The binder covers a patch of strands and loops on the bacterial integron cassette protein Hfx-Cass5, a surface that mixes aromatic and charged side chains.

Target sequence: MRLTANIKQPDSEVKRLMIYDSEDGVYLFGYDKETDSNAIWDSWFEKVEYAIVASLEYGIDQTDWKEIPDPLENCQHDWIAPVRVKGREIGKPEWGKLEKLVNGKWIDL

Starting nanobody (VHH): QLQLVESGGGLVQAGGSMRLSCAASRNIDSLPMGWHRQAPGKQRELVAKISRYNTYIADSVKGRFTISRDNTKNTVYLQMNSLKVEDTAVYYCAAIIPASGEKYWGQGTQVTVSS

Folding the sequences together gives this model.
């Protein structure tokens, strides 16, 4: 389960947050853009409620969170749209090279 | 690629102390790192985790174990105090890349606590 929220404070350096409740614990991702992008920082928490409490300092309350689908297999967890490292799906990753799924086709970023 | 090598395990009397080390093959600054353990016949369990902003210690070892990091040596430590027989396990160092979910594990180091 993933939750996303935009930050409404106009002077905030952080523009958006995402919570990812994963099999390895709960990640809170921070973003410097409102548009879909990679996170610029992350934190780990034992439980979702702890990540929600940590988000309160950004002016986000529980009603601001919007649920989005879990990441697809081999895709980046911190992107809303399906984004993956090229070749990861066949076990030959080209680190530093990303592709995004657009209209059924993987396109270089 | 990230390689992790644990050291510092061995035999210790109950009530004693031991420090485990996990040396990384490259810079681990800001990377979430953790210690897991697996006792015979049991599932691997998270013992401690260190992230950029906080640390986590499992309830079963809270007050006895601490986790720390030395980024200049690319090393994470698990300090284990007041050891109990039930702490006997193979201890594994782990790094999990939050954005990709990639997991890197060491080969483990045996900790045996005798009564």

Residues are numbered sequentially along each chain, not by an antibody scheme. The nanobody's CDR2 loop lies against target Trp44, while CDR3 reaches target Asp24, Tyr27, Phe29, His77, Arg88 and Trp95. All structures here, and all verdicts on binding, are computed rather than measured. Each variant is made from the current lead, the best design so far, and compared with it.

## Variant 1: proline 98 to methionine

Binder Pro98, in CDR3, rests against target Tyr27, Phe29 and Asp42, and its backbone hydrogen-bonds to target His77. If methionine is tested here, it should come out far behind the starting design. No reliable binding pose emerges, perhaps because the long side chain has no room.

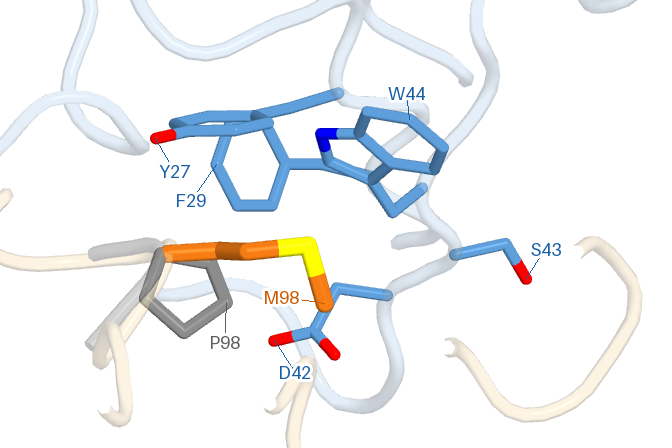
Proline 98 to methionine, with the old side chain gray, the new one orange, and target residues including Tyr27, Phe29 and Asp42 blue. Each close-up shows one of several predicted models, with close polar atoms joined by dashes; some don't hold up in repeat predictions, and the text doesn't count them.

## Variant 2: proline 98 to asparagine

The same proline, lying against the two aromatic rings, becomes asparagine. This mutation is predicted to weaken binding greatly. Again the binder cannot be placed with confidence, and the polar amide may be costly to bury here.

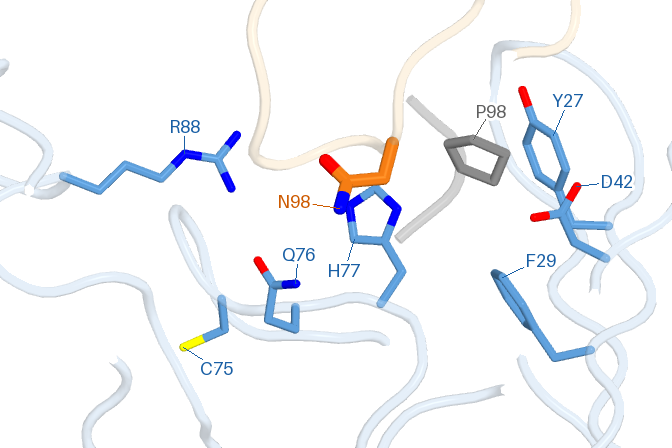
Proline 98 to asparagine, overlaid on the earlier pose, near target Tyr27, Phe29, Asp42 and His77.

## Variant 3: proline 98 to alanine

Alanine offers only a methyl group to target Tyr27, Phe29 and Asp42, where the proline ring sits. Think of it as a predicted upgrade, and the new lead. Ala98 keeps all of proline's contacts, while binder Ser51 gains hydrogen bonds to target Ser43 and the Trp44 backbone. A smaller residue probably lets the whole binder settle better.

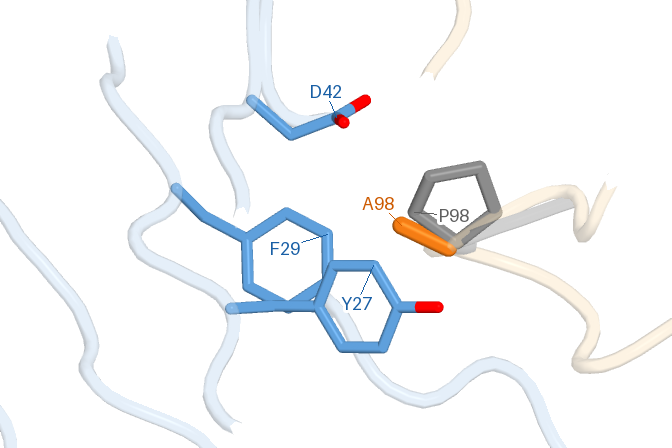
Proline 98 to alanine, with target Tyr27, Phe29 and Asp42.

## Variant 4: arginine 52 to phenylalanine

In CDR2, binder Arg52 leans on target Trp41 and Ser43. With phenylalanine there, the design should fall behind the current lead. The ring only grazes Ser43, suggesting that it cannot follow the surface as flexible arginine does.

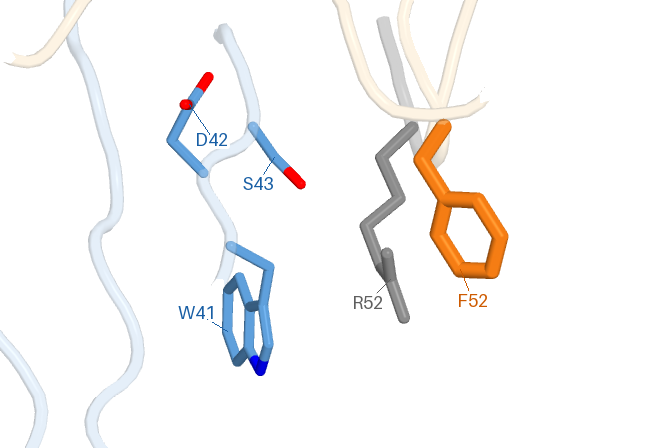
Arginine 52 to phenylalanine, with target Trp41, Asp42 and Ser43.

## Variant 5: glutamate 102 to arginine

Binder Glu102, in CDR3, forms a salt bridge with target Arg88 and lies against target Trp95. Reversing its charge leaves predicted binding about as it is, so glutamate stays. Arginine loses the bridge but keeps the Trp95 contact, so the bridge seems to contribute little.

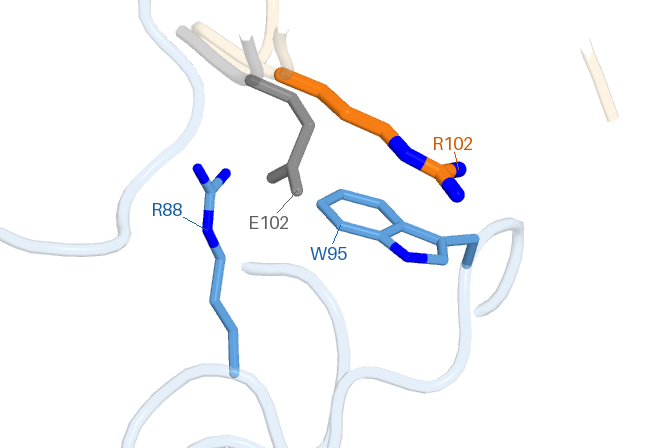
Glutamate 102 to arginine, with target Arg88 and Trp95.

## Variant 6: proline 32 to valine

Binder Pro32, in CDR1, touches target Trp44. Think of valine here as a predicted downgrade. It still meets Trp44, and binder Asn54 gains a hydrogen bond to target Ser43, but binder Ser51 loses its packing and its bond to the Trp44 backbone. Proline may help position the neighbouring CDR2.

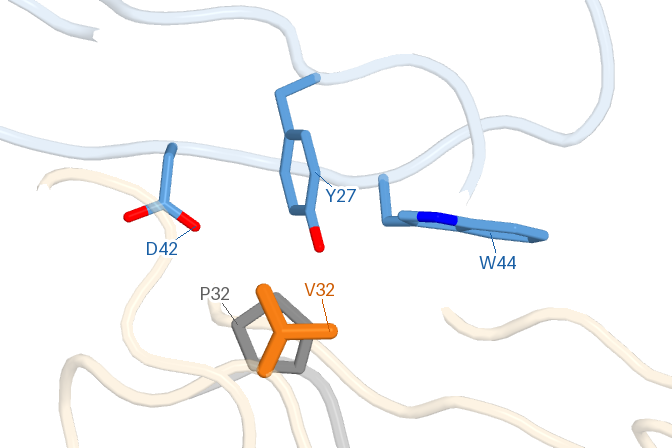
Proline 32 to valine, with target Tyr27, Asp42 and Trp44.

## Variant 7: tyrosine 53 to arginine

Binder Tyr53, in CDR2, sits against target Trp41 and Ser43, with a backbone hydrogen bond to the latter. If arginine is tested, it should come out ahead, and it is carried forward. Arg53 trades those contacts for a salt bridge with target Glu57 and a hydrogen bond to target Tyr58. Reaching this helix with a complementary charge apparently outweighs the losses, which include binder Ser51's contacts with Ser43.

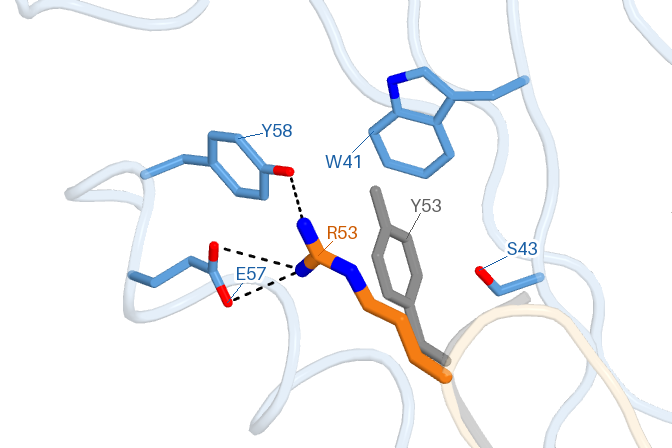
Tyrosine 53 to arginine, with target Trp41, Ser43, Glu57 and Tyr58.

## Variant 8: serine 100 to aspartate

Binder Ser100, in CDR3, hydrogen-bonds to target Arg88 through its backbone. Aspartate leaves computed binding essentially unchanged and is not kept. The backbone bond persists, and the added charge forms no salt bridge with Arg88.

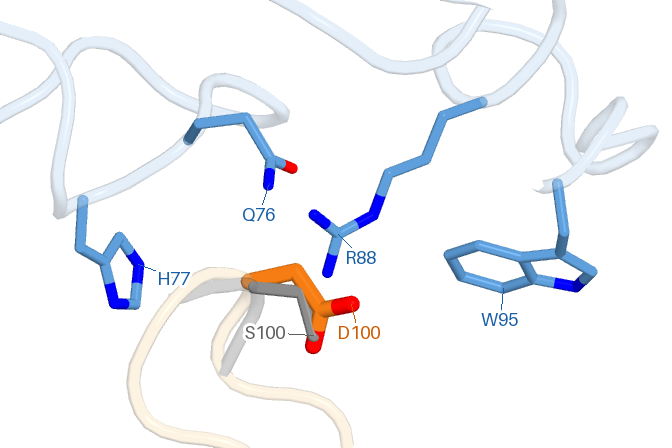
Serine 100 to aspartate, with target Gln76, His77, Arg88 and Trp95.

## Variant 9: glycine 101 to proline

Binder Gly101 only brushes target His77 and Arg88. Think of proline as a large downgrade in predicted binding. It presses against both residues and target Asn74, and new contacts appear elsewhere, but binder Ser51 lets go of target Trp44 and binder Gln1 of target Trp95. Proline's restricted backbone probably reshapes CDR3 and shifts the binder, so added contacts need not mean a better fit.

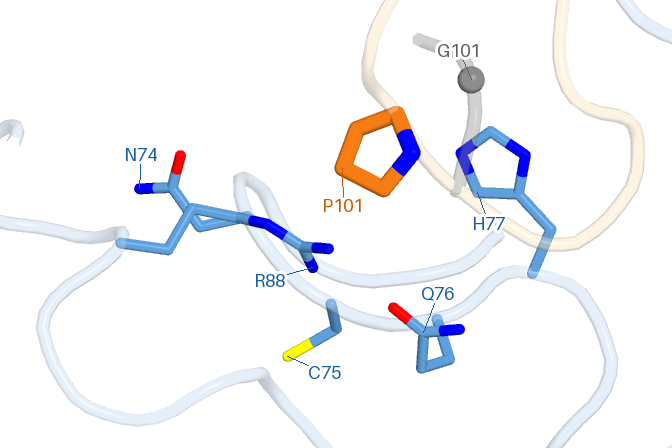
Glycine 101 to proline, with target Asn74, His77 and Arg88.

## Variant 10: proline 32 to arginine

A long, charged side chain replaces the binder proline beside target Trp44. This variant should land far behind the current lead. Arg32 keeps that contact and hydrogen-bonds to target Tyr27, but binder Ser51 loses Trp44 and binder Arg53 loses its salt bridge. As with valine, the cost seems to fall on CDR2.

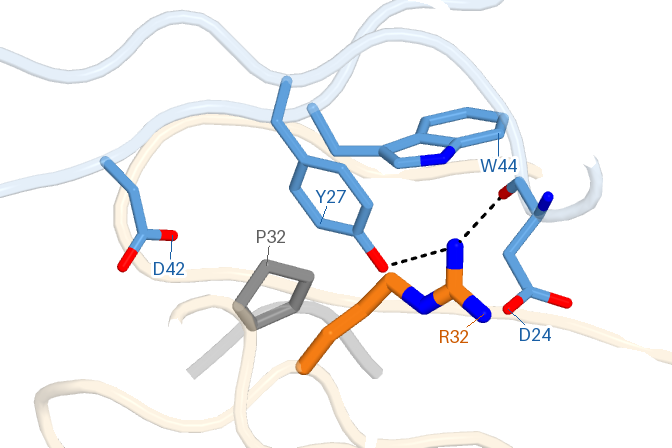
Proline 32 to arginine, with target Asp24, Tyr27, Asp42 and Trp44.

## Variant 11: asparagine 54 to aspartate

Binder Asn54, in CDR2, hydrogen-bonds to the target's Trp44 backbone and touches its Phe45. Aspartate is predicted to weaken binding. It makes only glancing contacts, and both its own bond to Trp44 and that of binder Ser51 disappear. The likely reason is that asparagine's amide can donate a hydrogen bond, whereas a carboxylate cannot.

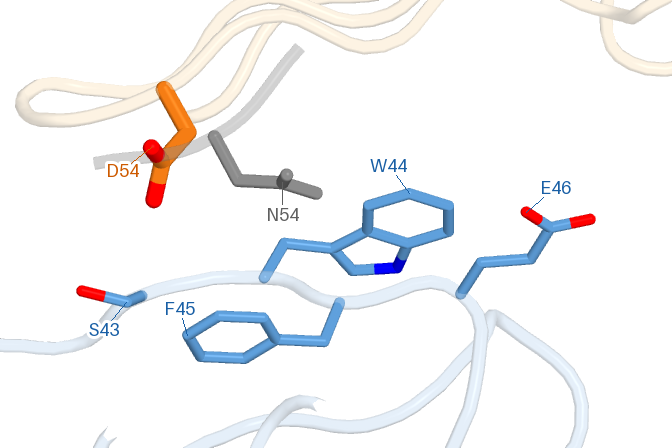
Asparagine 54 to aspartate, with target Ser43, Trp44, Phe45 and Glu46.

## Variant 12: isoleucine 96 to threonine

Binder Ile96, in CDR3, puts a hydrophobic side chain against target Asp24. Think of threonine as a predicted upgrade, which joins the current lead. It only skims target Asp24 and Tyr27, while target Ser43 gains packing from binder Ser51 and a hydrogen bond from the backbone of binder Arg52. Removing greasy bulk beside a charge may let the interface close more comfortably.

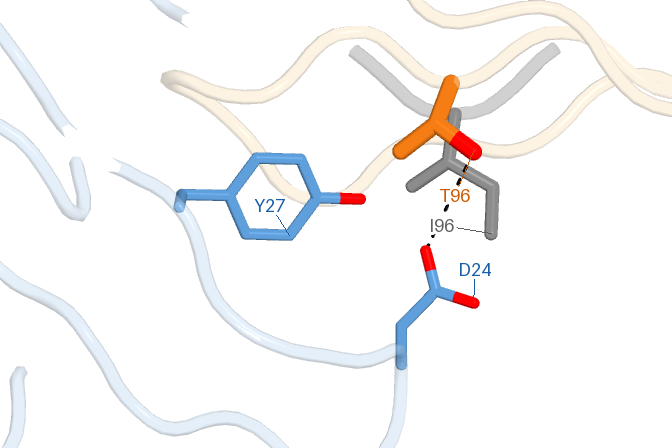
Isoleucine 96 to threonine, with target Asp24 and Tyr27.

## Variant 13: threonine 96 to asparagine

Binder Thr96 has only light contact with target Asp24 and Tyr27. If asparagine is tested, it should finish about level, so threonine stays. The contacts remain just as light, suggesting that either modest polar residue serves.

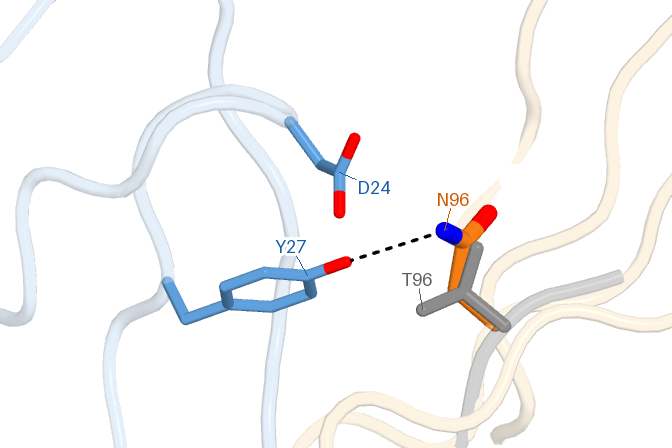
Threonine 96 to asparagine, with target Asp24 and Tyr27.

## Variant 14: asparagine 54 to leucine

Binder Asn54, bonded to the target's Trp44 backbone, becomes a nonpolar residue of similar size. Modelled binding weakens sharply. Leucine still touches target Phe45 but loses the hydrogen bond, and binder Ser51 and Arg52 lose contacts with target Ser43. Like aspartate, it points to the need for a hydrogen-bond donor.

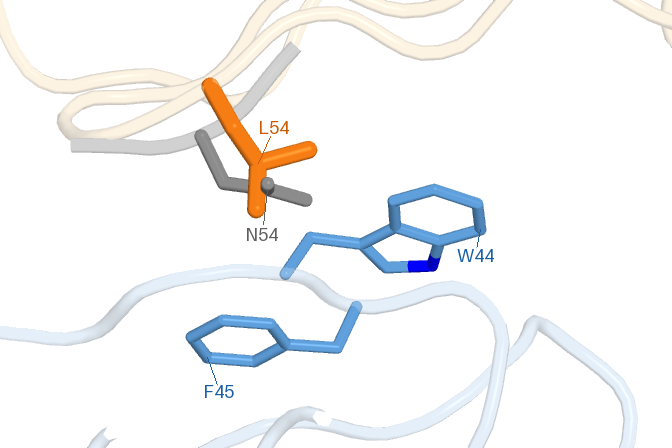
Asparagine 54 to leucine, with target Trp44 and Phe45.

## Variant 15: alanine 98 to asparagine

Binder Ala98 nestles against target Tyr27, Phe29 and Asp42. Think of asparagine as a severe predicted downgrade. No trustworthy pose is found, as before with this residue, which fits a tight site with little room for an amide.

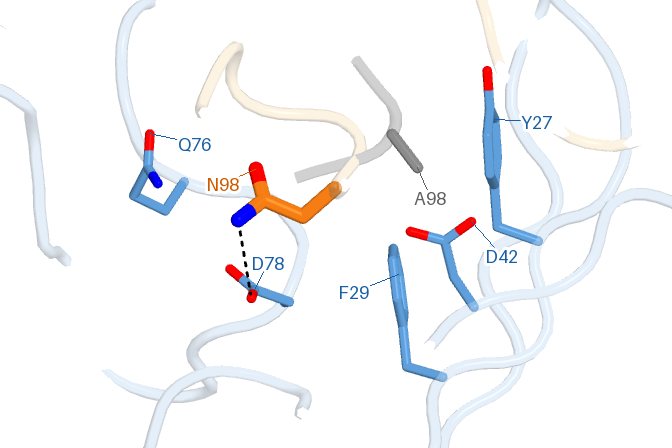
Alanine 98 to asparagine, with target Tyr27, Phe29 and Asp42.

## Variant 16: glycine 101 to alanine

In the current lead, binder Gly101 just grazes target His77. With alanine there, the design should come out behind. The contacts are unchanged and do not explain this, though the proline result also suggests that the loop needs glycine's backbone freedom.

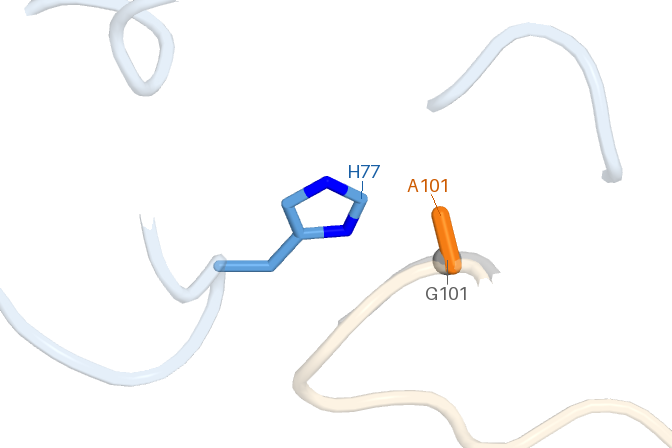
Glycine 101 to alanine, with target His77.

## Variant 17: serine 100 to alanine

This mutation removes the hydroxyl from binder Ser100, whose backbone bonds to target Arg88. Binding is expected to stay about the same, and serine is retained. The bond survives, as it does with aspartate, so the side chain probably matters little.

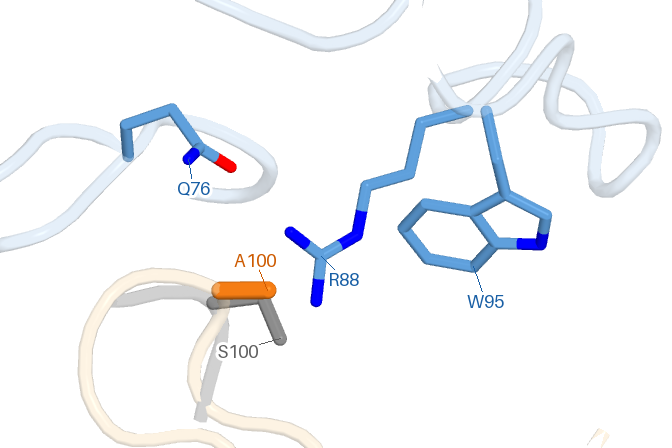
Serine 100 to alanine, with target Gln76, Arg88 and Trp95.

## Variant 18: lysine 49 to arginine

Binder Lys49, in CDR2, forms a salt bridge with target Asp24 and lies along target Trp44. Think of arginine as neutral for predicted binding, so lysine remains. Arginine keeps both contacts and adds a hydrogen bond to the Asp24 backbone, but either long, positive side chain appears sufficient.

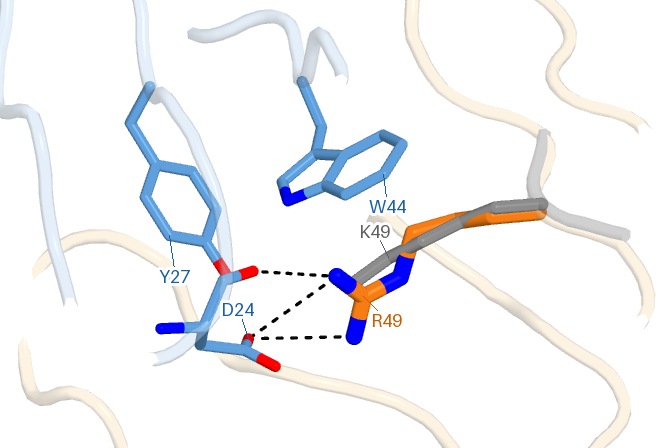
Lysine 49 to arginine, with target Asp24, Tyr27 and Trp44.

## What this target wants from a binder

The best design combines proline 98 to alanine, tyrosine 53 to arginine and isoleucine 96 to threonine. It is predicted to bind far better than the start, with a confidently modelled interface.

Final sequence: QLQLVESGGGLVQAGGSMRLSCAASRNIDSLPMGWHRQAPGKQRELVAKISRRNTYIADSVKGRFTISRDNTKNTVYLQMNSLKVEDTAVYYCAATIAASGEKYWGQGTQVTVSS

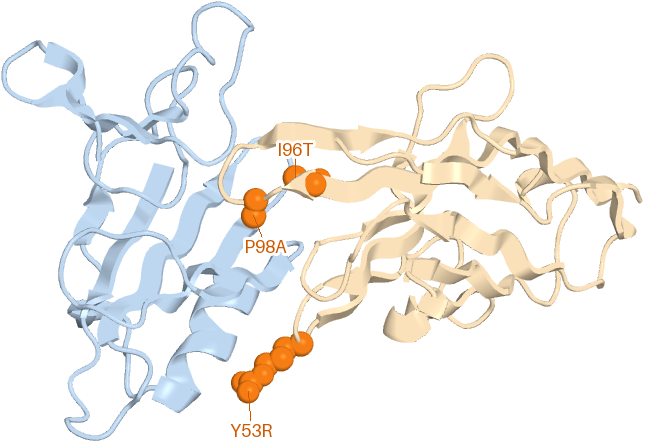
The final complex, with the target pale blue, the binder pale orange and the side chains that differ from the start as orange spheres.

The predictions favor a binder that surrounds target Trp44, with Pro32, Leu46, Lys49 and Tyr56 against it and Ser51 and Asn54 hydrogen-bonded to its backbone. They also favor positive residues facing the target's acids: Arg53 at Glu57, and Lys103 plus lysine or arginine 49 at Asp24. In CDR3, they prefer a small Ala98 against target Tyr27 and Phe29, a modest polar residue at 96 and glycine at 101. The backbone of binder residues 98 to 100 holds target His77 and Arg88, and positions 100 and 102 tolerate the substitutions tried.

In the binder, the predictions argue against larger or polar side chains at 98, replacing Pro32 or Gly101, phenylalanine at 52, and losing the amide at 54.